# Side-chain swaps in a minibinder against phosphopantetheine adenylyltransferase

The target is phosphopantetheine adenylyltransferase from Legionella pneumophila.

Target sequence: MQMVINEMKQKAIYPGTFDPVTNGHIDIITRASTIFPELIVAVASNKNKRPYLSWETRISLLEESVGHLTGVRVVGFDNLLIDFVLEQSAGIILRGLRAVSDFEYEFQLAGMNRKLSKKVETLFLTPAEHLMYISSTLVREIAALNGDISQFVPPNVVRELKKRQNEI

Starting binder sequence: SSEERVKELKEAIRNLNDITLGDDTDKEEIKKLVEKAKKKIEVLKKAFKKEGIAPDSEEYILLELLELLVEIVEEKLAQ

A model of the two together, with the target as the first chain:
């Protein structure tokens, strides 16, 4: 029991839609990889909201961007988050807090997840200050206007979104 | 059945929880999911009262969590 619980707290799940992944996400993943021996970047299918990029594309862009980091894996999921976390034998849900994030909102969600399982804790990281205002929504909006997103996302995301625009 | 209701409740929770994982601002799609969840909550609350479903049952706990999640998402929408 105690050894299993301790091992669960060595593994963190960083869930999100990553539609697309941004430099803010990369910063959090990079910093989390130095804290947790195992980090799963968990990509939600989000099929009820018609994502901008396919599930497979979002996973692939993440693997290319963070797959080099020791202990980091990218995994897709389409079930209830807490069930996925327990299936992975993880004890930590990691969330990012950005300038555009609603802290009270994230606090309430953490409380809900703890009510669903007492084995799982929610932890928060903030990105570097210059990255706090970057969101996937902002990136999508700039890209839709043919703006330059190169400062906000990894280079492979720049290429992918340019390819998407050329497929009109 | 109890198993069917658990499955339906988990699916409803998952649909709203997926919203919380993104930074999507499409409020109309979110409102539709919230309204669907509220209708399900209303139907199940009546059924649970009629059938005397225990407050410590999995069904009841999941229903309360869905209610909480709806409130959380609605507060976000009002901003």

All structures and binding effects described here are computed predictions, not experimental measurements.

1. Is binding to the target preserved in the K10F mutant? No, predicted binding is greatly reduced. Lys10, in the binder's first helix, forms a salt bridge with target Asp83, which phenylalanine cannot do. That loss may be the cause, but the mutant cannot be placed reliably on the target. The starting design remains the incumbent, the best so far.

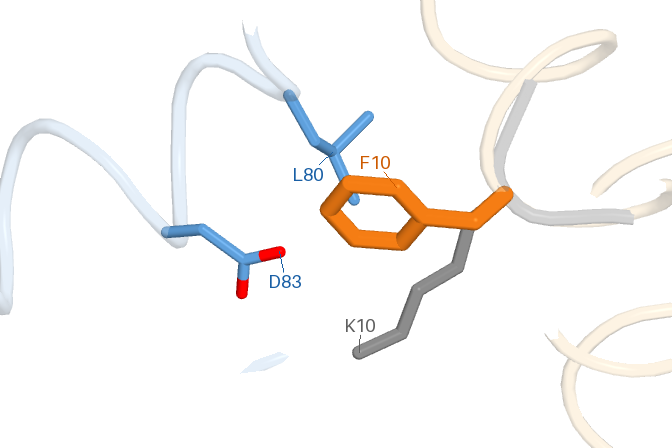
K10F overlaid on the earlier pose near target Leu80 and Asp83, with the old side chain gray, the new one orange and target residues blue. Throughout, dashed lines are the polar contacts of just the one model drawn; only those that persist from model to model count as bonds in the text.

2. Would G22Q make the binder hold the target any differently? No, essentially no differently in the prediction. Gly22, in a binder loop, grazes target Thr17, and glutamine adds only glancing contact with target Asn46 and Lys49. The longer side chain seems to find nothing to grip, and the incumbent stays.

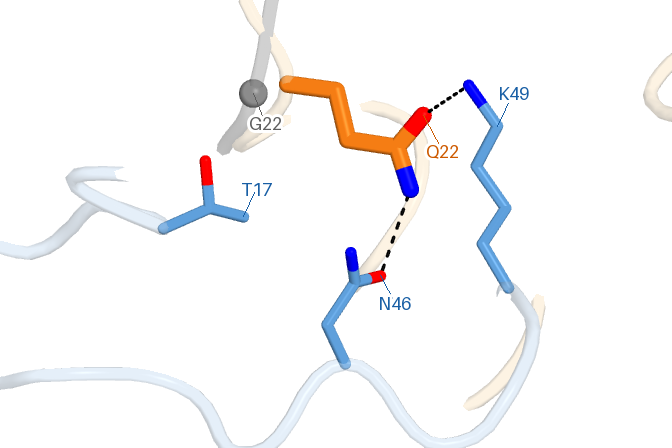
G22Q beside target Thr17, Asn46 and Lys49.

3. Does E29Y leave binding intact? Yes, and it is predicted to improve it. In the binder's second helix, Glu29 only brushes target Lys49 and Arg50, whereas tyrosine rests against target Asn48. The broad ring may suit this loop better, though other contacts also change: binder Asp23 pairs with target Arg140, binder Ile61 meets target Lys115 and Leu116, and binder Thr20 loses contacts. E29Y is carried forward.

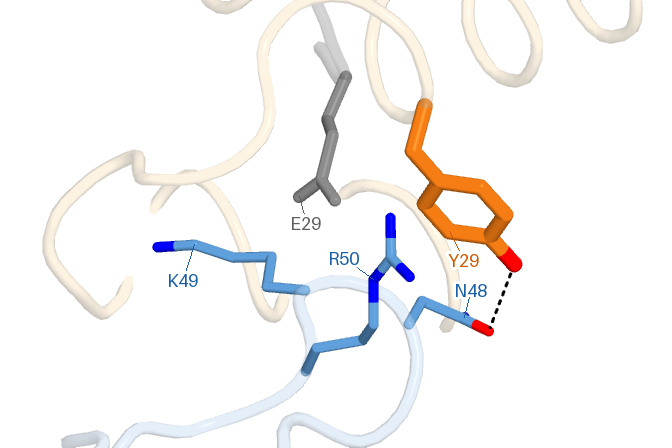
E29Y beside target Asn48, Lys49 and Arg50.

4. What does L68A do to the interaction? It loosens the modelled interaction sharply. Leu68, in the binder's third helix, lies against Gln108 and Leu109 on a target helix. Alanine makes no lasting contact, probably because it is too short to cover that surface. The incumbent keeps its leucine.

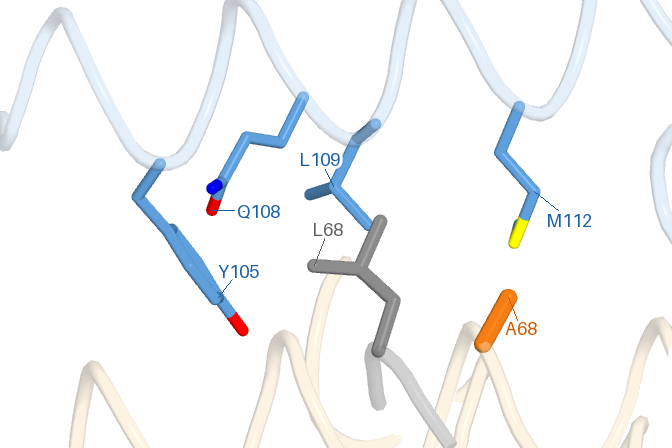
L68A with target Tyr105, Gln108, Leu109 and Met112.

5. Is there any binding penalty from E64S? Yes, a large predicted one. Glu64, in the binder's third helix, leans on target Met112 and forms a salt bridge with target Lys115. Serine holds neither, and the binder shifts on the target. A side chain with more reach seems to be needed, and the swap is dropped.

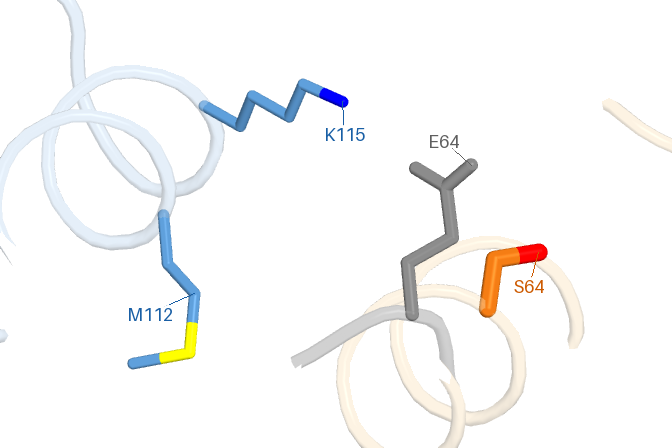
E64S with target Met112 and Lys115.

6. Does D23N improve binding? No, it makes predicted binding far worse. The binder's loop residue Asp23 hydrogen-bonds to target Ser136 and Thr137 and pairs with target Arg140. Neutral asparagine is left with a backbone hydrogen bond to that threonine. Binder Arg14, Asp18 and Glu75 lose contacts too, so the missing charge need not be the explanation. The incumbent stands.

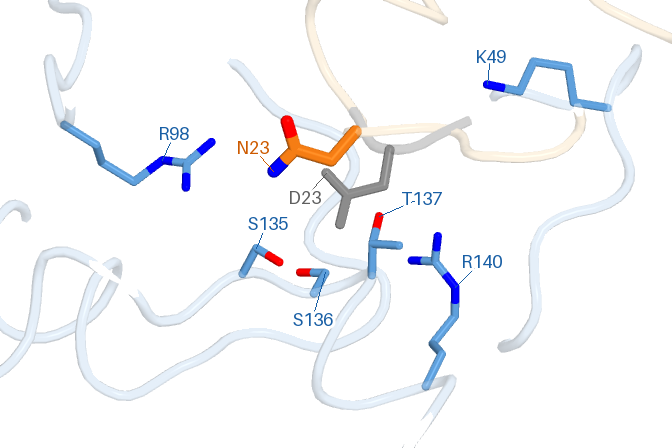
D23N among target Arg98, Ser136, Thr137 and Arg140.

7. Is binding preserved when L68N and I72Q come together? No, it is predicted to fall steeply. Both swaps put polar amides on the binder's third helix. Binder Asn68 merely skims target Met112, while binder Gln72 keeps target Tyr105 but loses target Leu109. Uncovering that leucine is a plausible cost, though neither swap can be blamed alone. Both are discarded.

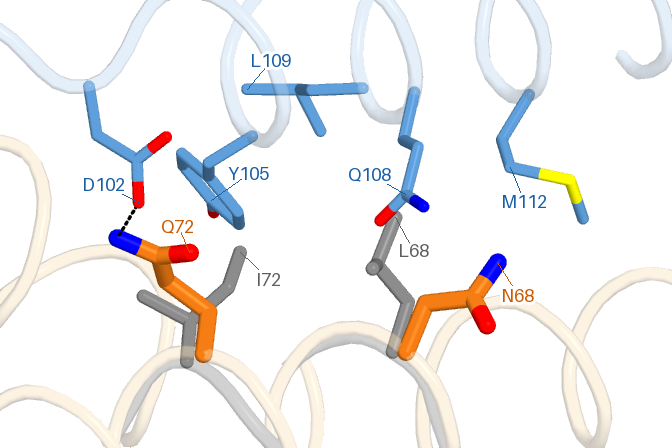
L68N and I72Q facing target Tyr105, Gln108, Leu109 and Met112.

8. Would the N17E mutant bind any differently from the incumbent? Yes, it is expected to bind more strongly. Asn17, in the binder's first helix, scarcely reaches target Leu81. Glutamate lies against that residue and hydrogen-bonds to its backbone, probably helped by its extra length. Binder Thr20 and Leu21 also gain backbone hydrogen bonds to target Arg95 and Thr17, respectively. N17E joins E29Y in the incumbent.

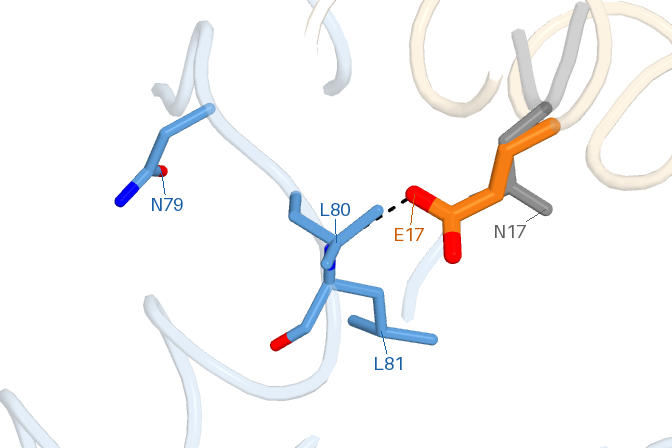
N17E beside target Asn79, Leu80 and Leu81.

9. Does E64M leave binding intact? Yes, predicted binding is essentially untouched. Binder position 64 trades its salt bridge with target Lys115 for contact with target Met112. Set beside the serine result, this suggests that reaching the target matters more here than carrying a charge. With no clear gain, the incumbent keeps Glu64.

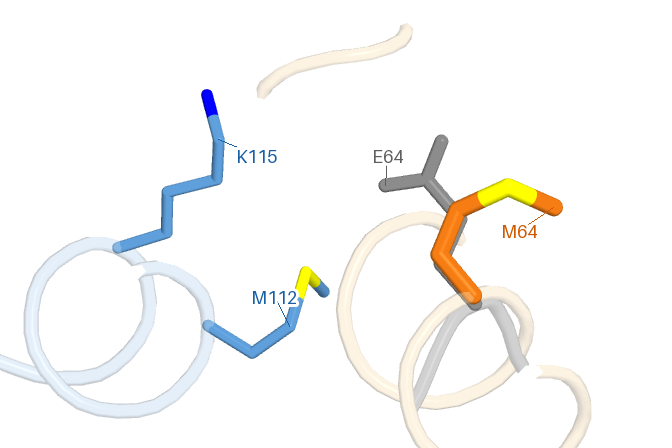
E64M with target Met112 and Lys115.

10. What do Y29N and E64P together do to the interaction? They are predicted to loosen it. Binder Tyr29 lies along target Asn48 and Lys49 and hydrogen-bonds to the former's backbone, while its replacement only grazes the lysine. Binder Pro64 loses the bridge to target Lys115 and may strain its own helix. Either swap could contribute, and neither is kept.

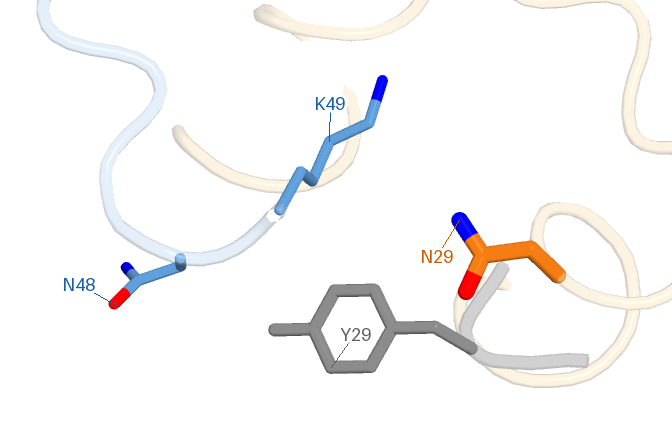
Y29N beside target Asn48 and Lys49.

11. Is there any binding penalty from R14L? None is predicted, and no bonus either. Arg14, in the binder's first helix, makes a salt bridge and a hydrogen bond with target Asp78, but sits near the like charge of target Lys47. Leucine settles against target Asp78, Asn79 and Leu80. Packing and relief from repulsion may offset the lost polar bonds. The incumbent is unchanged.

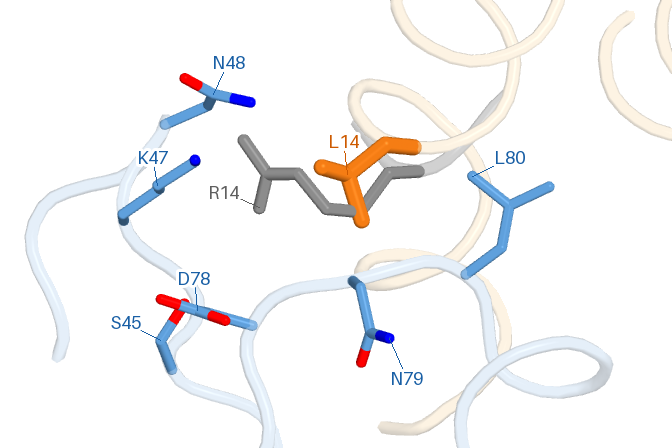
R14L among target Lys47, Asp78, Asn79 and Leu80.

12. Does combining L21D with I61D improve binding? No, computed binding becomes much worse. Leu21, in the binder's first helix, covers target Pro15 and Gly16; aspartate instead bonds with target Thr17 and Arg95. In the binder's third helix, Asp61 pairs with target Lys115 but gives up target Leu116. The new salt bridges may not repay the lost nonpolar contact and the cost of stripping water from charges. The two effects cannot be separated, and the pair is dropped.

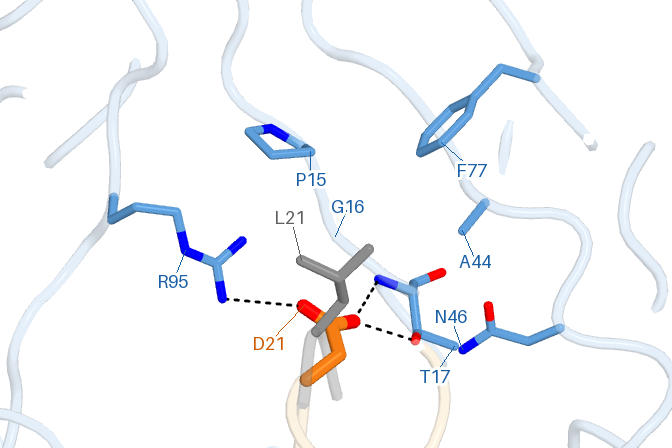
L21D among target Pro15, Gly16, Thr17 and Arg95.

13. Is binding preserved in the L21F mutant? Yes, it is essentially preserved in the prediction. Binder Phe21 retains leucine's contacts and also reaches target Ala44, Phe77 and Leu81. The pocket apparently has room for a ring, but the contacts do not explain why filling it brings no gain. The incumbent keeps Leu21.

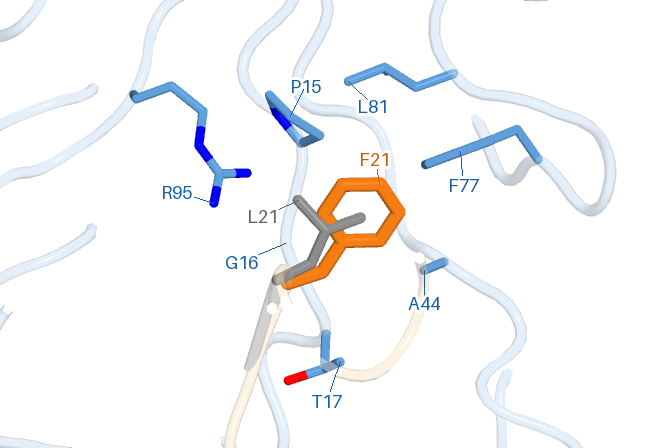
L21F among target Pro15, Gly16, Ala44, Phe77 and Leu81.

14. Would K10S with I19K change how the binder holds the target? Yes, it is expected to bind far more weakly. In the binder's first helix, Lys10 touches target Leu80 and pairs with target Asp83, while Ile19 brushes target Lys49. Serine cannot form that bridge, and a new lysine could repel the target's. These remain guesses, because no dependable arrangement of the complex emerges. Neither swap is kept.

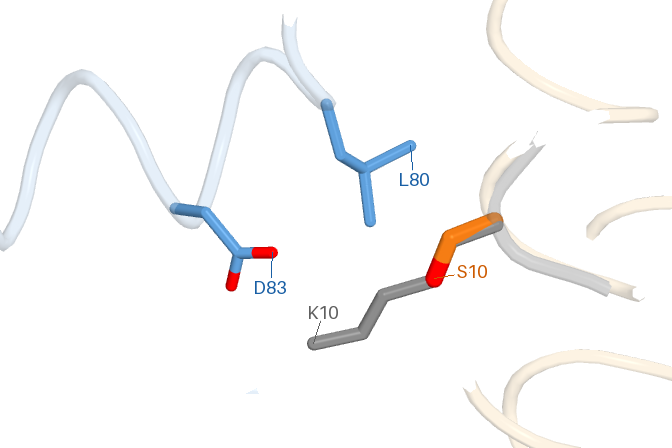
K10S overlaid on the earlier pose near target Leu80 and Asp83.

15. Do R14A and K76L leave binding intact? Yes, modelled binding hardly moves. Binder Ala14 loses the salt bridge to target Asp78, and Leu76, in the binder's third helix, loses the one to target Asp102. Binder Leu69 meanwhile gains contact with target Leu109. These bridges may be worth little, or the changes may cancel. The incumbent stays.

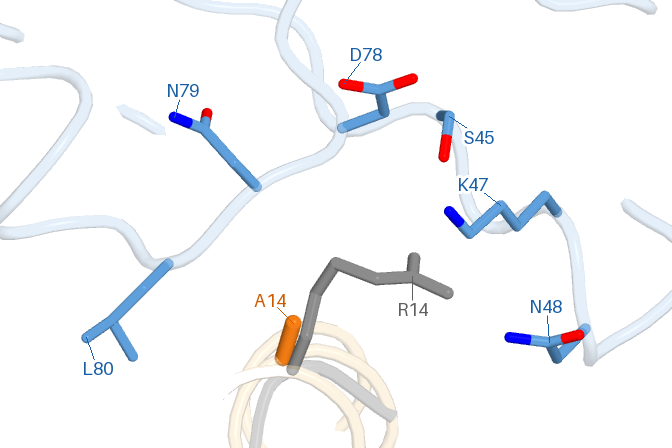
R14A among target Lys47, Asp78, Asn79 and Leu80.

16. Does R14Y with D23A improve binding? Yes, according to the prediction. Binder Tyr14 hydrogen-bonds to target Ser45 and Asp78 and rests against target Asn79, without placing a positive charge near target Lys47. Binder Ala23 gives up contacts with target Arg98, Ser136, Thr137 and Arg140, while binder Asn15 and Asp18 gain contacts on the target loop bearing Asn46 and Lys49. A closer fit to that loop may outweigh the losses, but neither swap earns the credit alone. Both are carried forward.

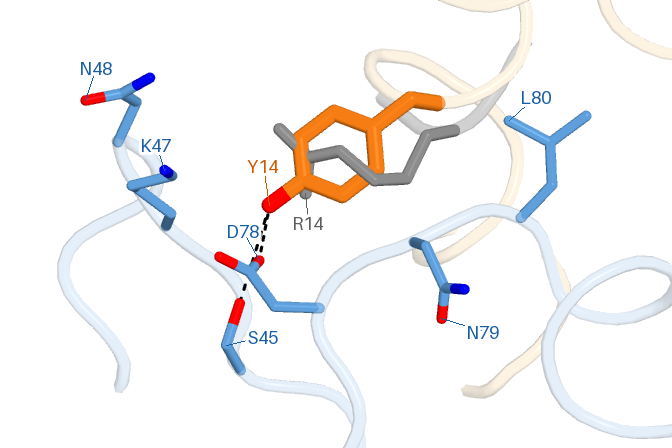
R14Y among target Ser45, Lys47, Asp78 and Asn79.

The best design overall carries R14Y, N17E, D23A and E29Y. Its complex is modelled with confidence, and it is predicted to bind far better than the starting design.

Final binder sequence: SSEERVKELKEAIYNLEDITLGADTDKEYIKKLVEKAKKKIEVLKKAFKKEGIAPDSEEYILLELLELLVEIVEEKLAQ

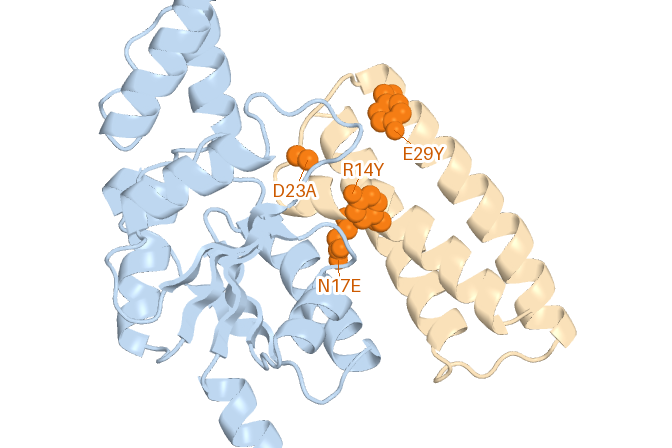
The whole final complex, with the target pale blue, the binder pale orange and side chains that differ from the start as orange spheres.

On the binder's first helix, the predictions favor lysine at 10 facing target Asp83, glutamate at 17 reaching the backbone of target Leu81, and leucine or phenylalanine at 21 over target Pro15 and Gly16. Binder position 14 is tolerant and does best as tyrosine paired with alanine at 23. Tyrosine is also favored at binder position 29, although it is not among the final model's main contacts.

On the binder's third helix, they favor nonpolar side chains at 61, 68 and 72 against the target surface from Tyr105 to Leu116, though only 68 is tested alone. Binder position 64 appears to need a long side chain, either glutamate or methionine.

The predictions weigh against shortening binder residues 64 or 68, replacing binder Lys10, or putting asparagine at binder position 23. They also disfavor trading nonpolar contacts for polar or charged ones, even when the trade creates a salt bridge.